# Nanobody mutations at the surface of a ferredoxin subunit

The target is the ferredoxin subunit of a non-heme iron oxygenase from Sphingomonadaceae.

Target sequence: MSRFVPVPGAATLADNAALAVEIDGTAVLVCRSGDSFHAIANQCTHADEPLTCGRIRNGWIACPAHGARFDLASGEVYGPPATEALRTFPVRVTEGVVEVAVSVA

Starting nanobody, numbered sequentially: EVQLQASGGGLVQPGGSLRLSCAASGILSSFLLMSWYRQAPGKQREVVATIFDDDEEGYQDSVEGRFTISRDMAKNTVYLQMNSLKPEDTAVYFCNARDRRDKRVEYWGQGTQVTVSS

Predicted starting complex, target first:
């Protein structure tokens, strides 16, 4: 059963901005792209670097270390240097509050 | 119907250079990104370099510093300049494009052979 956890501050994110949080021991990056919110693992699959300061455009995020790009909705890698997709997490907005569900390890 | 035509492969000595070209039948701005892939005998196809619609570039670790991807919007062509070639770069090289409007749609060109041998 998925448990959705509120992420304070995420609802006020600017377009193409992100908020780093830890949910049940998992590093998560909550991102806004247009009117949509996404949640991804806050660890690039190329070099394990945080994505916190990554550039977000057109529904993708670029890792600040080596520029690996990932689709925010699916986690799909968009070419090198990364070769593995990011883990994504379900997101919903309930009464103006952004919530994220992670699988508790 | 988008068509991609890759060319420029050949036989070259170690340390040599080649430039691959990928001509698109459509306008390059209709793509989110274009990539070069390669496949050596008995190996899985792997991405080598990618150029995005904002001209940012990404490279596989083993080719960074040696290969350069670029594009010419007027000719609707993407290039891969390959310098300091090594025998392990021997492969069939393919170009690929991903549609901007539907990111699940990919287009593939025919391969061009690159052989690096002493």
């Amino acid at each position: 059963m998925s448990r959705f956890v509120p992420v304070p501050g995420a609802a006020t994110l600017a377009d193409n901005a992100a908020l780093a949080v830890e949910i049940d021991g998992t590093a998560v990056l909550v991102c806004r792209s247009g009117d949509s919110f996404h949640a991804i693992a806050n660890q690039c699959t190329h070099a394990d670097e945080p994505l916190t300061c990554g550039r977000i455009r057109n529904g993708w995020i670029a890792c600040p270390a080596h520029g690996a790009r990932f689709d925010l909705a699916s986690g799909e890698v968009y070419g090198p240097p990364a070769t593995e997709a990011l883990r994504t997490f379900p997101v919903r907005v309930t009464e103006g509050v952004v919530e994220v569900a992670v699988s508790v390890a | 119907e988008v068509q991609l035509q890759a060319s420029g492969g050949g036989l070259v000595q170690p340390g040599g250079s080649l430039r691959l070209s990928c001509a698109a039948s459509g306008i390059l701005s209709s793509f989110l990104l274009m990539s070069w892939y390669r496949q050596a005998p008995g190996k899985q196809r792997e991405v080598v370099a990618t150029i995005f619609d904002d001209d940012e570039e990404g490279y596989q670790d083993s080719v960074e510093g040696r290969f350069t991807i670029s594009r010419d919007m007027a000719k609707n062509t993407v290039y891969l300049q390959m310098n300091s070639l090594k025998p392990e770069d021997t492969a069939v090289y393919f170009c690929n494009a991903r549609d901007r409007r539907d990111k699940r749609v990919e287009y593939w060109g025919q391969g061009t052979q690159v052989t690096v041998s002493s």

All structures and binding outcomes described here come from computation, not measurement.

## CDR1 and CDR3

The first design carries L28I in the binder's CDR1 and is predicted to bind about as tightly as the starting nanobody. Neither leucine nor isoleucine makes lasting contact with the target here. The starting sequence remains the reference, the best design so far, on which each new design is built.

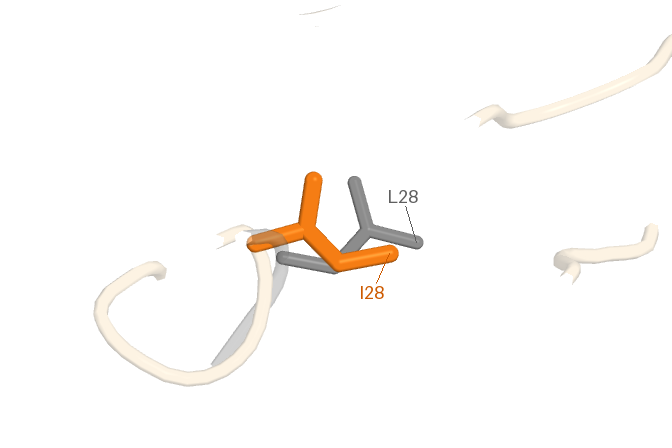
L28I, with no target residue near enough to draw; close-ups show old side chains in gray, new ones in orange and target residues in blue. In every panel, a dashed line is a polar contact in that particular model; the discussion ignores those that don't recur across predictions.

With K103A in CDR3, predicted binding is much weaker. The lysine forms a salt bridge with target D71, whereas the alanine design cannot be placed reliably on the target. The loss of both reach and positive charge is a likely cause, and the lysine stays.

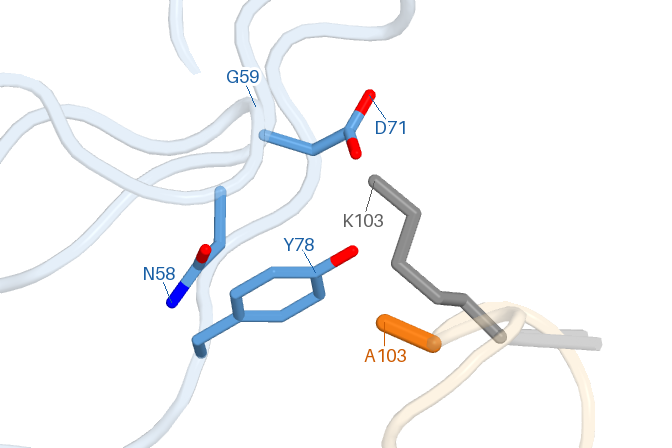
K103A with target N58, G59, D71 and Y78.

A design combining L32F, G58S and R98L is predicted to bind more weakly and is set aside. In the reference, binder L32 and R98 lie against target Y78, R98 pairs with target E76, and binder G58 grazes target P80. Leucine cannot supply that salt bridge, but the new binding mode is uncertain and the mutations cannot be judged separately.

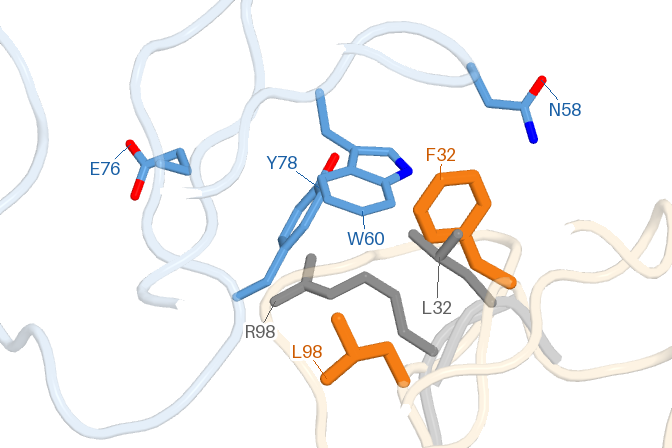
L32F and R98L with target N58, W60, E76 and Y78.

## CDR2 and the target loop around P80

F52Y is predicted to tighten binding, and this design becomes the reference. Either ring rests against target R69 and Y78, and the added hydroxyl finds no steady partner. Elsewhere, binder K103 gains a hydrogen bond to target Y78, while binder V47 and R98 lose their packing against target G79 and Y78, respectively. These mixed shifts do not clearly explain the gain.

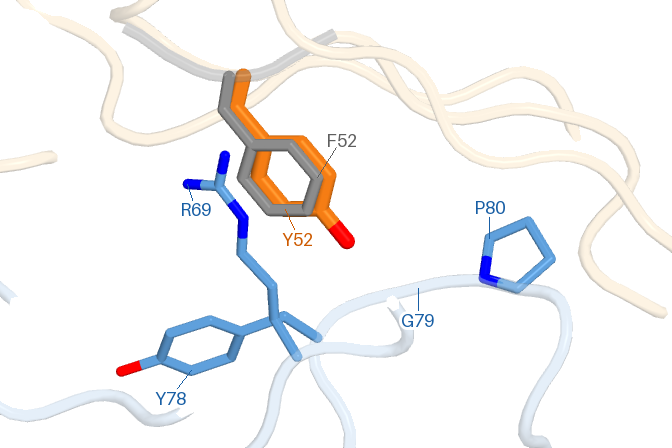
F52Y with target R69, Y78, G79 and P80.

The G58Q design is predicted to bind much more weakly and is discarded. The glycine only brushes target P80, and with glutamine no dependable complex emerges. A side chain this long may fit poorly beside the target loop.

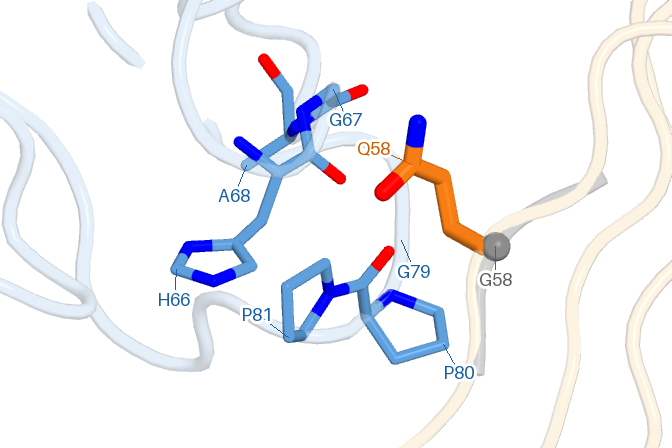
G58Q, overlaid on the reference pose, with target G67, A68, G79, P80 and P81.

Together, T50Q, Y52F and Y59S also give far weaker predicted binding, leaving the reference unchanged. Binder T50 skims target Y78, G79 and P80, and binder Y59 lies at the edge of target P80 and P81. The new pose is unresolved. Undoing F52Y may contribute, but phenylalanine supports the starting interface, which casts suspicion on the other mutations.

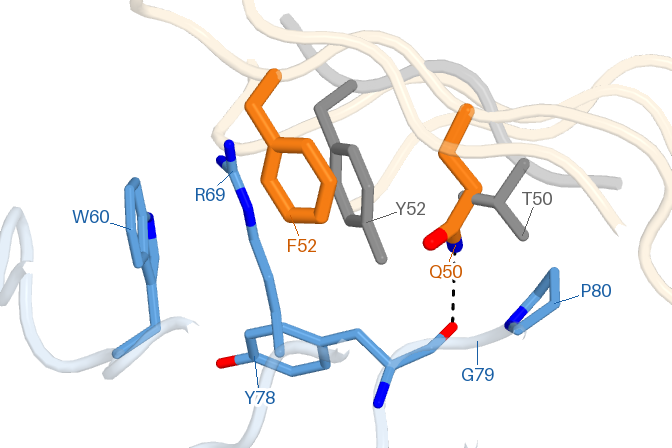
Y52F and T50Q with target R69, Y78, G79 and P80.

A design with D54E, G58V and Y59M is expected to bind much more weakly and is dropped. Binder D54 forms salt bridges with target R55 and R69. Glutamate keeps the charge but extends it farther, while the other mutations alter light contacts near target P80. Without a trustworthy pose, the cause remains open.

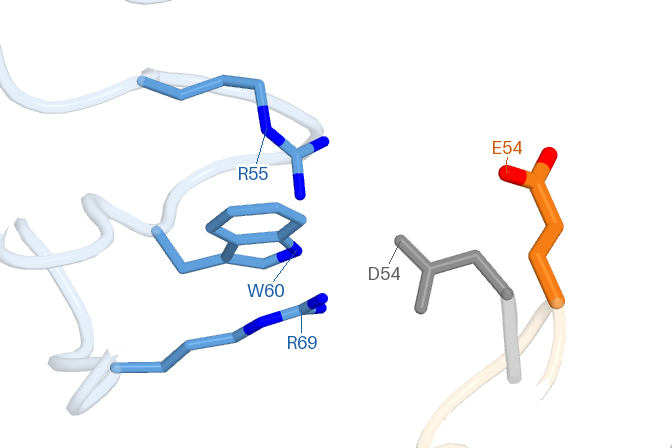
D54E, overlaid on the reference pose, with target R55, W60 and R69.

For L33M, T50Y and K103R together, the prediction is again much weaker binding, and the reference stands. All of these binder positions border target Y78: L33 rests against it, T50 grazes it, and K103 hydrogen-bonds to it while pairing with target D71. The design has no well-defined placement, so its new contacts are unknown.

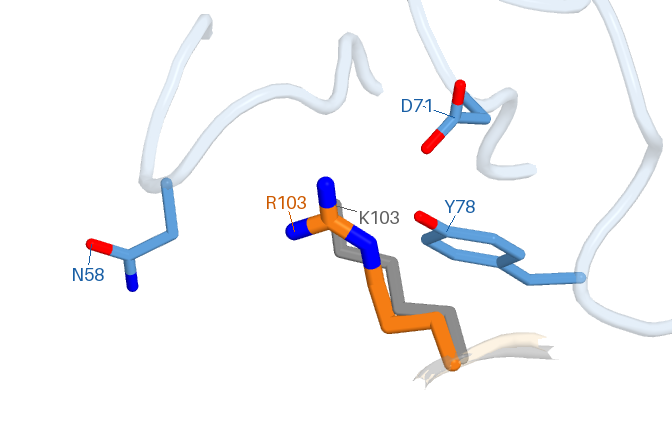
K103R, overlaid on the reference pose, with target N58, D71 and Y78.

Y59E alone is predicted to weaken binding sharply and is not kept. The tyrosine makes only glancing contact with target P80 and P81, yet the complex becomes uncertain with glutamate. A carboxylate may suit these nonpolar rings poorly, or the tyrosine may help shape CDR2.

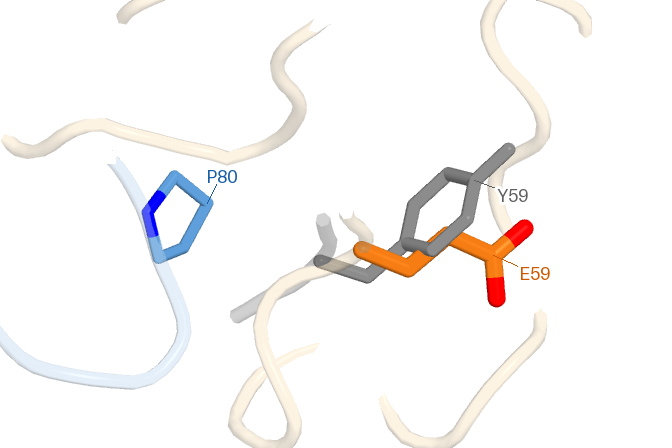
Y59E, overlaid on the reference pose, with target P80.

The design with only T50Y is predicted to bind far more weakly, so threonine stays. Its light contact with target Y78, G79 and P80 gives way to no settled pose, suggesting too little room for a ring. This mutation could by itself account for the loss in the design that also carries L33M and K103R.

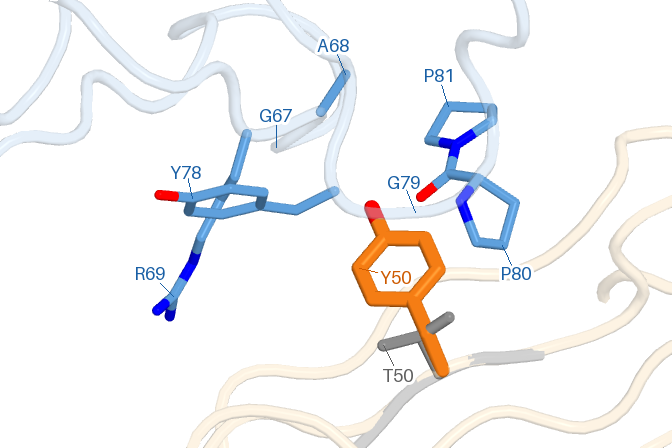
T50Y, overlaid on the reference pose, with target R69, Y78, G79 and P80.

## The surface around target W60 and Y78

Combining L32F, K103R and V105I yields much tighter predicted binding and a new reference. Where binder L32 meets only target Y78, phenylalanine also reaches target W60, plausibly covering more aromatic surface. Binder R103 trades the lysine's bonds to target D71 and Y78 for a hydrogen bond to the backbone of target N58, so the D71 salt bridge appears dispensable in this setting. Binder R98 again lies against target Y78, and position 105 stays clear of the target. The individual contributions are not separated.

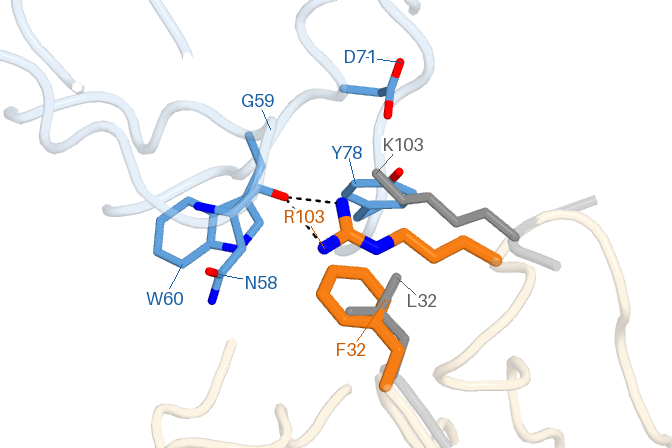
K103R and L32F with target N58, G59, W60, D71 and Y78.

With T50I, the nanobody is predicted to bind more weakly, and the mutation is left out. Isoleucine presses against target P80, which threonine merely brushes, and binder Y52 and R103 gain contacts with target Y78. However, binder D61 and R98 lose their packing against target H46 and Y78, respectively. Even modest added bulk here may shift the wider interface.

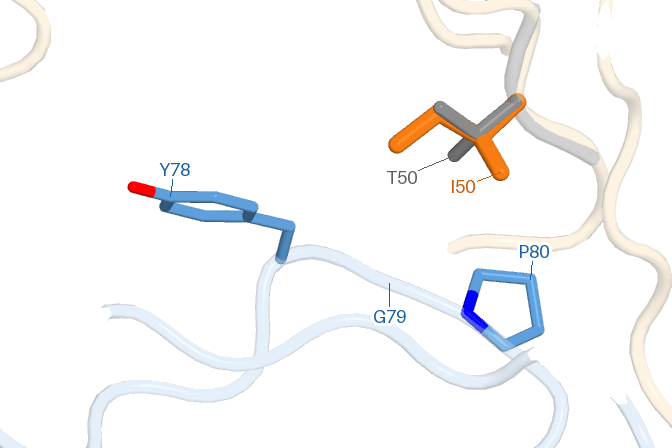
T50I with target Y78, G79 and P80.

F32G, L33I and Y59W together are predicted to bind much more weakly, and the reference holds. Glycine gives up the binder's contacts from position 32 to target W60 and Y78. Binder I33 still meets target Y78, and binder W59 remains peripheral. New contacts from binder T50 to target P80, and from binder R103 to target D71 and Y78, do not compensate. The missing ring is the likeliest cause, though it is not tested alone.

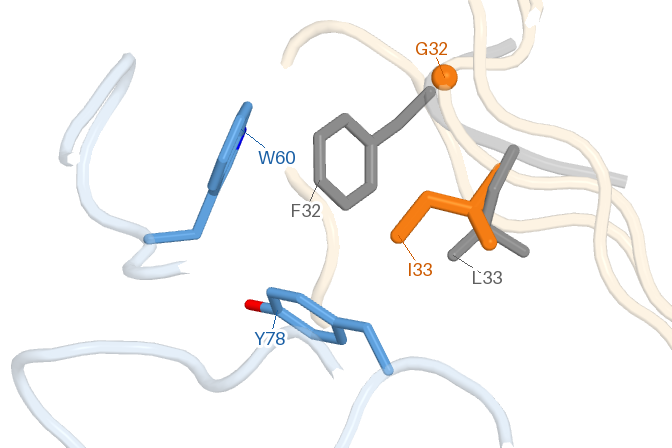
F32G and L33I with target W60 and Y78.

## The target backbone at G67 and P80

The design carrying S30R, Y52F and G58N is predicted to bind more tightly and takes over as the reference. Unlike the glycine, binder N58 hydrogen-bonds to the backbone of target G67 and P80 and nestles against the proline. Its amide may fit where the longer glutamine does not.

Binder F52 adds contact with target Y78 while keeping target R69, and position 30 has no steady partner. Binder V47 and R103 gain packing against target G79 and Y78, respectively, while binder D61 loses some against target H46. The asparagine is an attractive explanation, but no design isolates it.

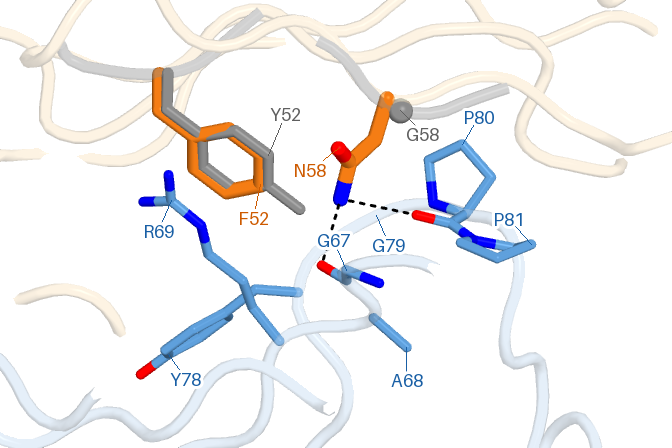
G58N and Y52F with target G67, R69, Y78 and P80.

## The aromatic patch and neighboring arginines

F32V is predicted to weaken binding greatly, so phenylalanine is retained. Valine still touches target W60 but no longer reaches target Y78, and a new salt bridge from binder D54 to target R57 does not make up the difference. This single mutation supports the value of spanning both rings.

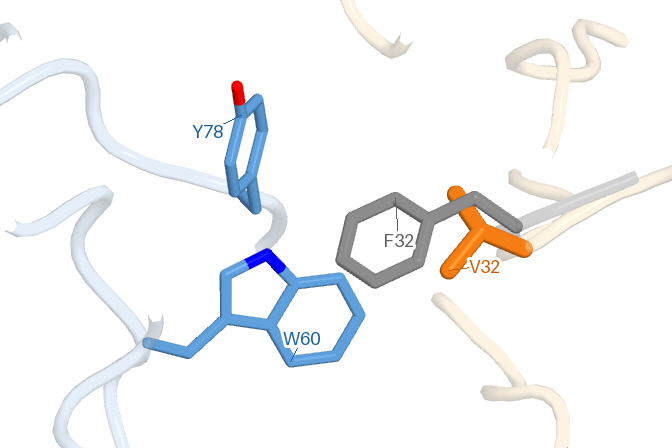
F32V with target W60 and Y78.

A design with F32Y, L33T and N58R is predicted to bind far more weakly and is not adopted. Binder Y32 keeps both aromatic contacts and adds a hydrogen bond to target W60, but binder T33 loses leucine's contact with target Y78. Binder R58 still touches target G67 and P80, yet hydrogen-bonds only to G67 and brings positive charge near target R55 and R69. Binder D54 also loses its salt bridge to target R55. Repulsion and lost packing may both contribute.

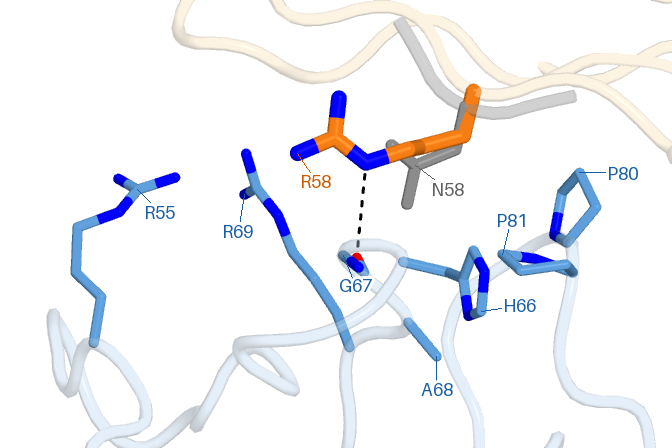
N58R with target R55, G67, R69 and P80.

## What the predictions favor

The best design differs from the start by S30R, L32F, G58N, K103R and V105I, with position 52 back at phenylalanine. It is predicted to bind much more tightly than the starting nanobody, through a confidently modelled interface.

Final sequence: EVQLQASGGGLVQPGGSLRLSCAASGILSRFFLMSWYRQAPGKQREVVATIFDDDEENYQDSVEGRFTISRDMAKNTVYLQMNSLKPEDTAVYFCNARDRRDRRIEYWGQGTQVTVSS

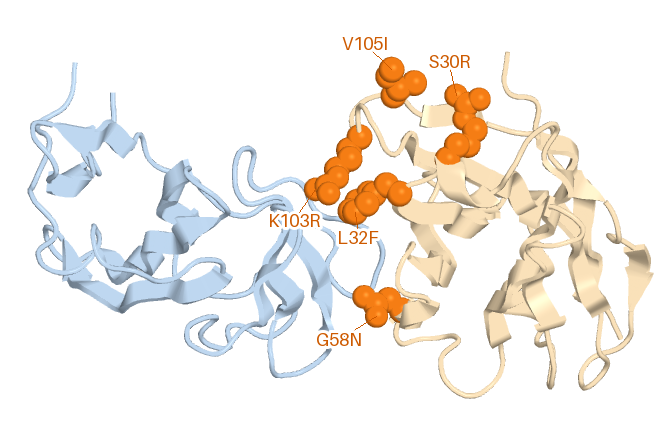
The final complex, with the target pale blue, the binder pale orange and side chains that differ from the start as orange spheres.

The predictions favor enclosing target Y78 with binder F32, L33, F52, R98 and R103. Position 32 does best with a ring that also reaches target W60, and position 52 accepts phenylalanine or tyrosine. Position 103 appears to need a long, basic side chain, although its partner can vary.

Charge complementarity surrounds this center: acidic binder D54 and E56 face target R55 and R69, and basic binder R98 faces target E76. Binder N58 offers a short amide to the target backbone at G67 and P80. From the binder's framework, V47 covers target G79 and P80, and D61 hydrogen-bonds to target H46. These roles rest mainly on modelled contacts, as none is isolated by a single mutation.

The predictions argue against small residues at binder positions 32 and 103, added bulk at 50, glutamate at 59, and glutamine or, less certainly, arginine at 58. Beside the target's P80 loop, even lightly touching positions are sensitive, and the computed preference is to keep binder T50 and Y59.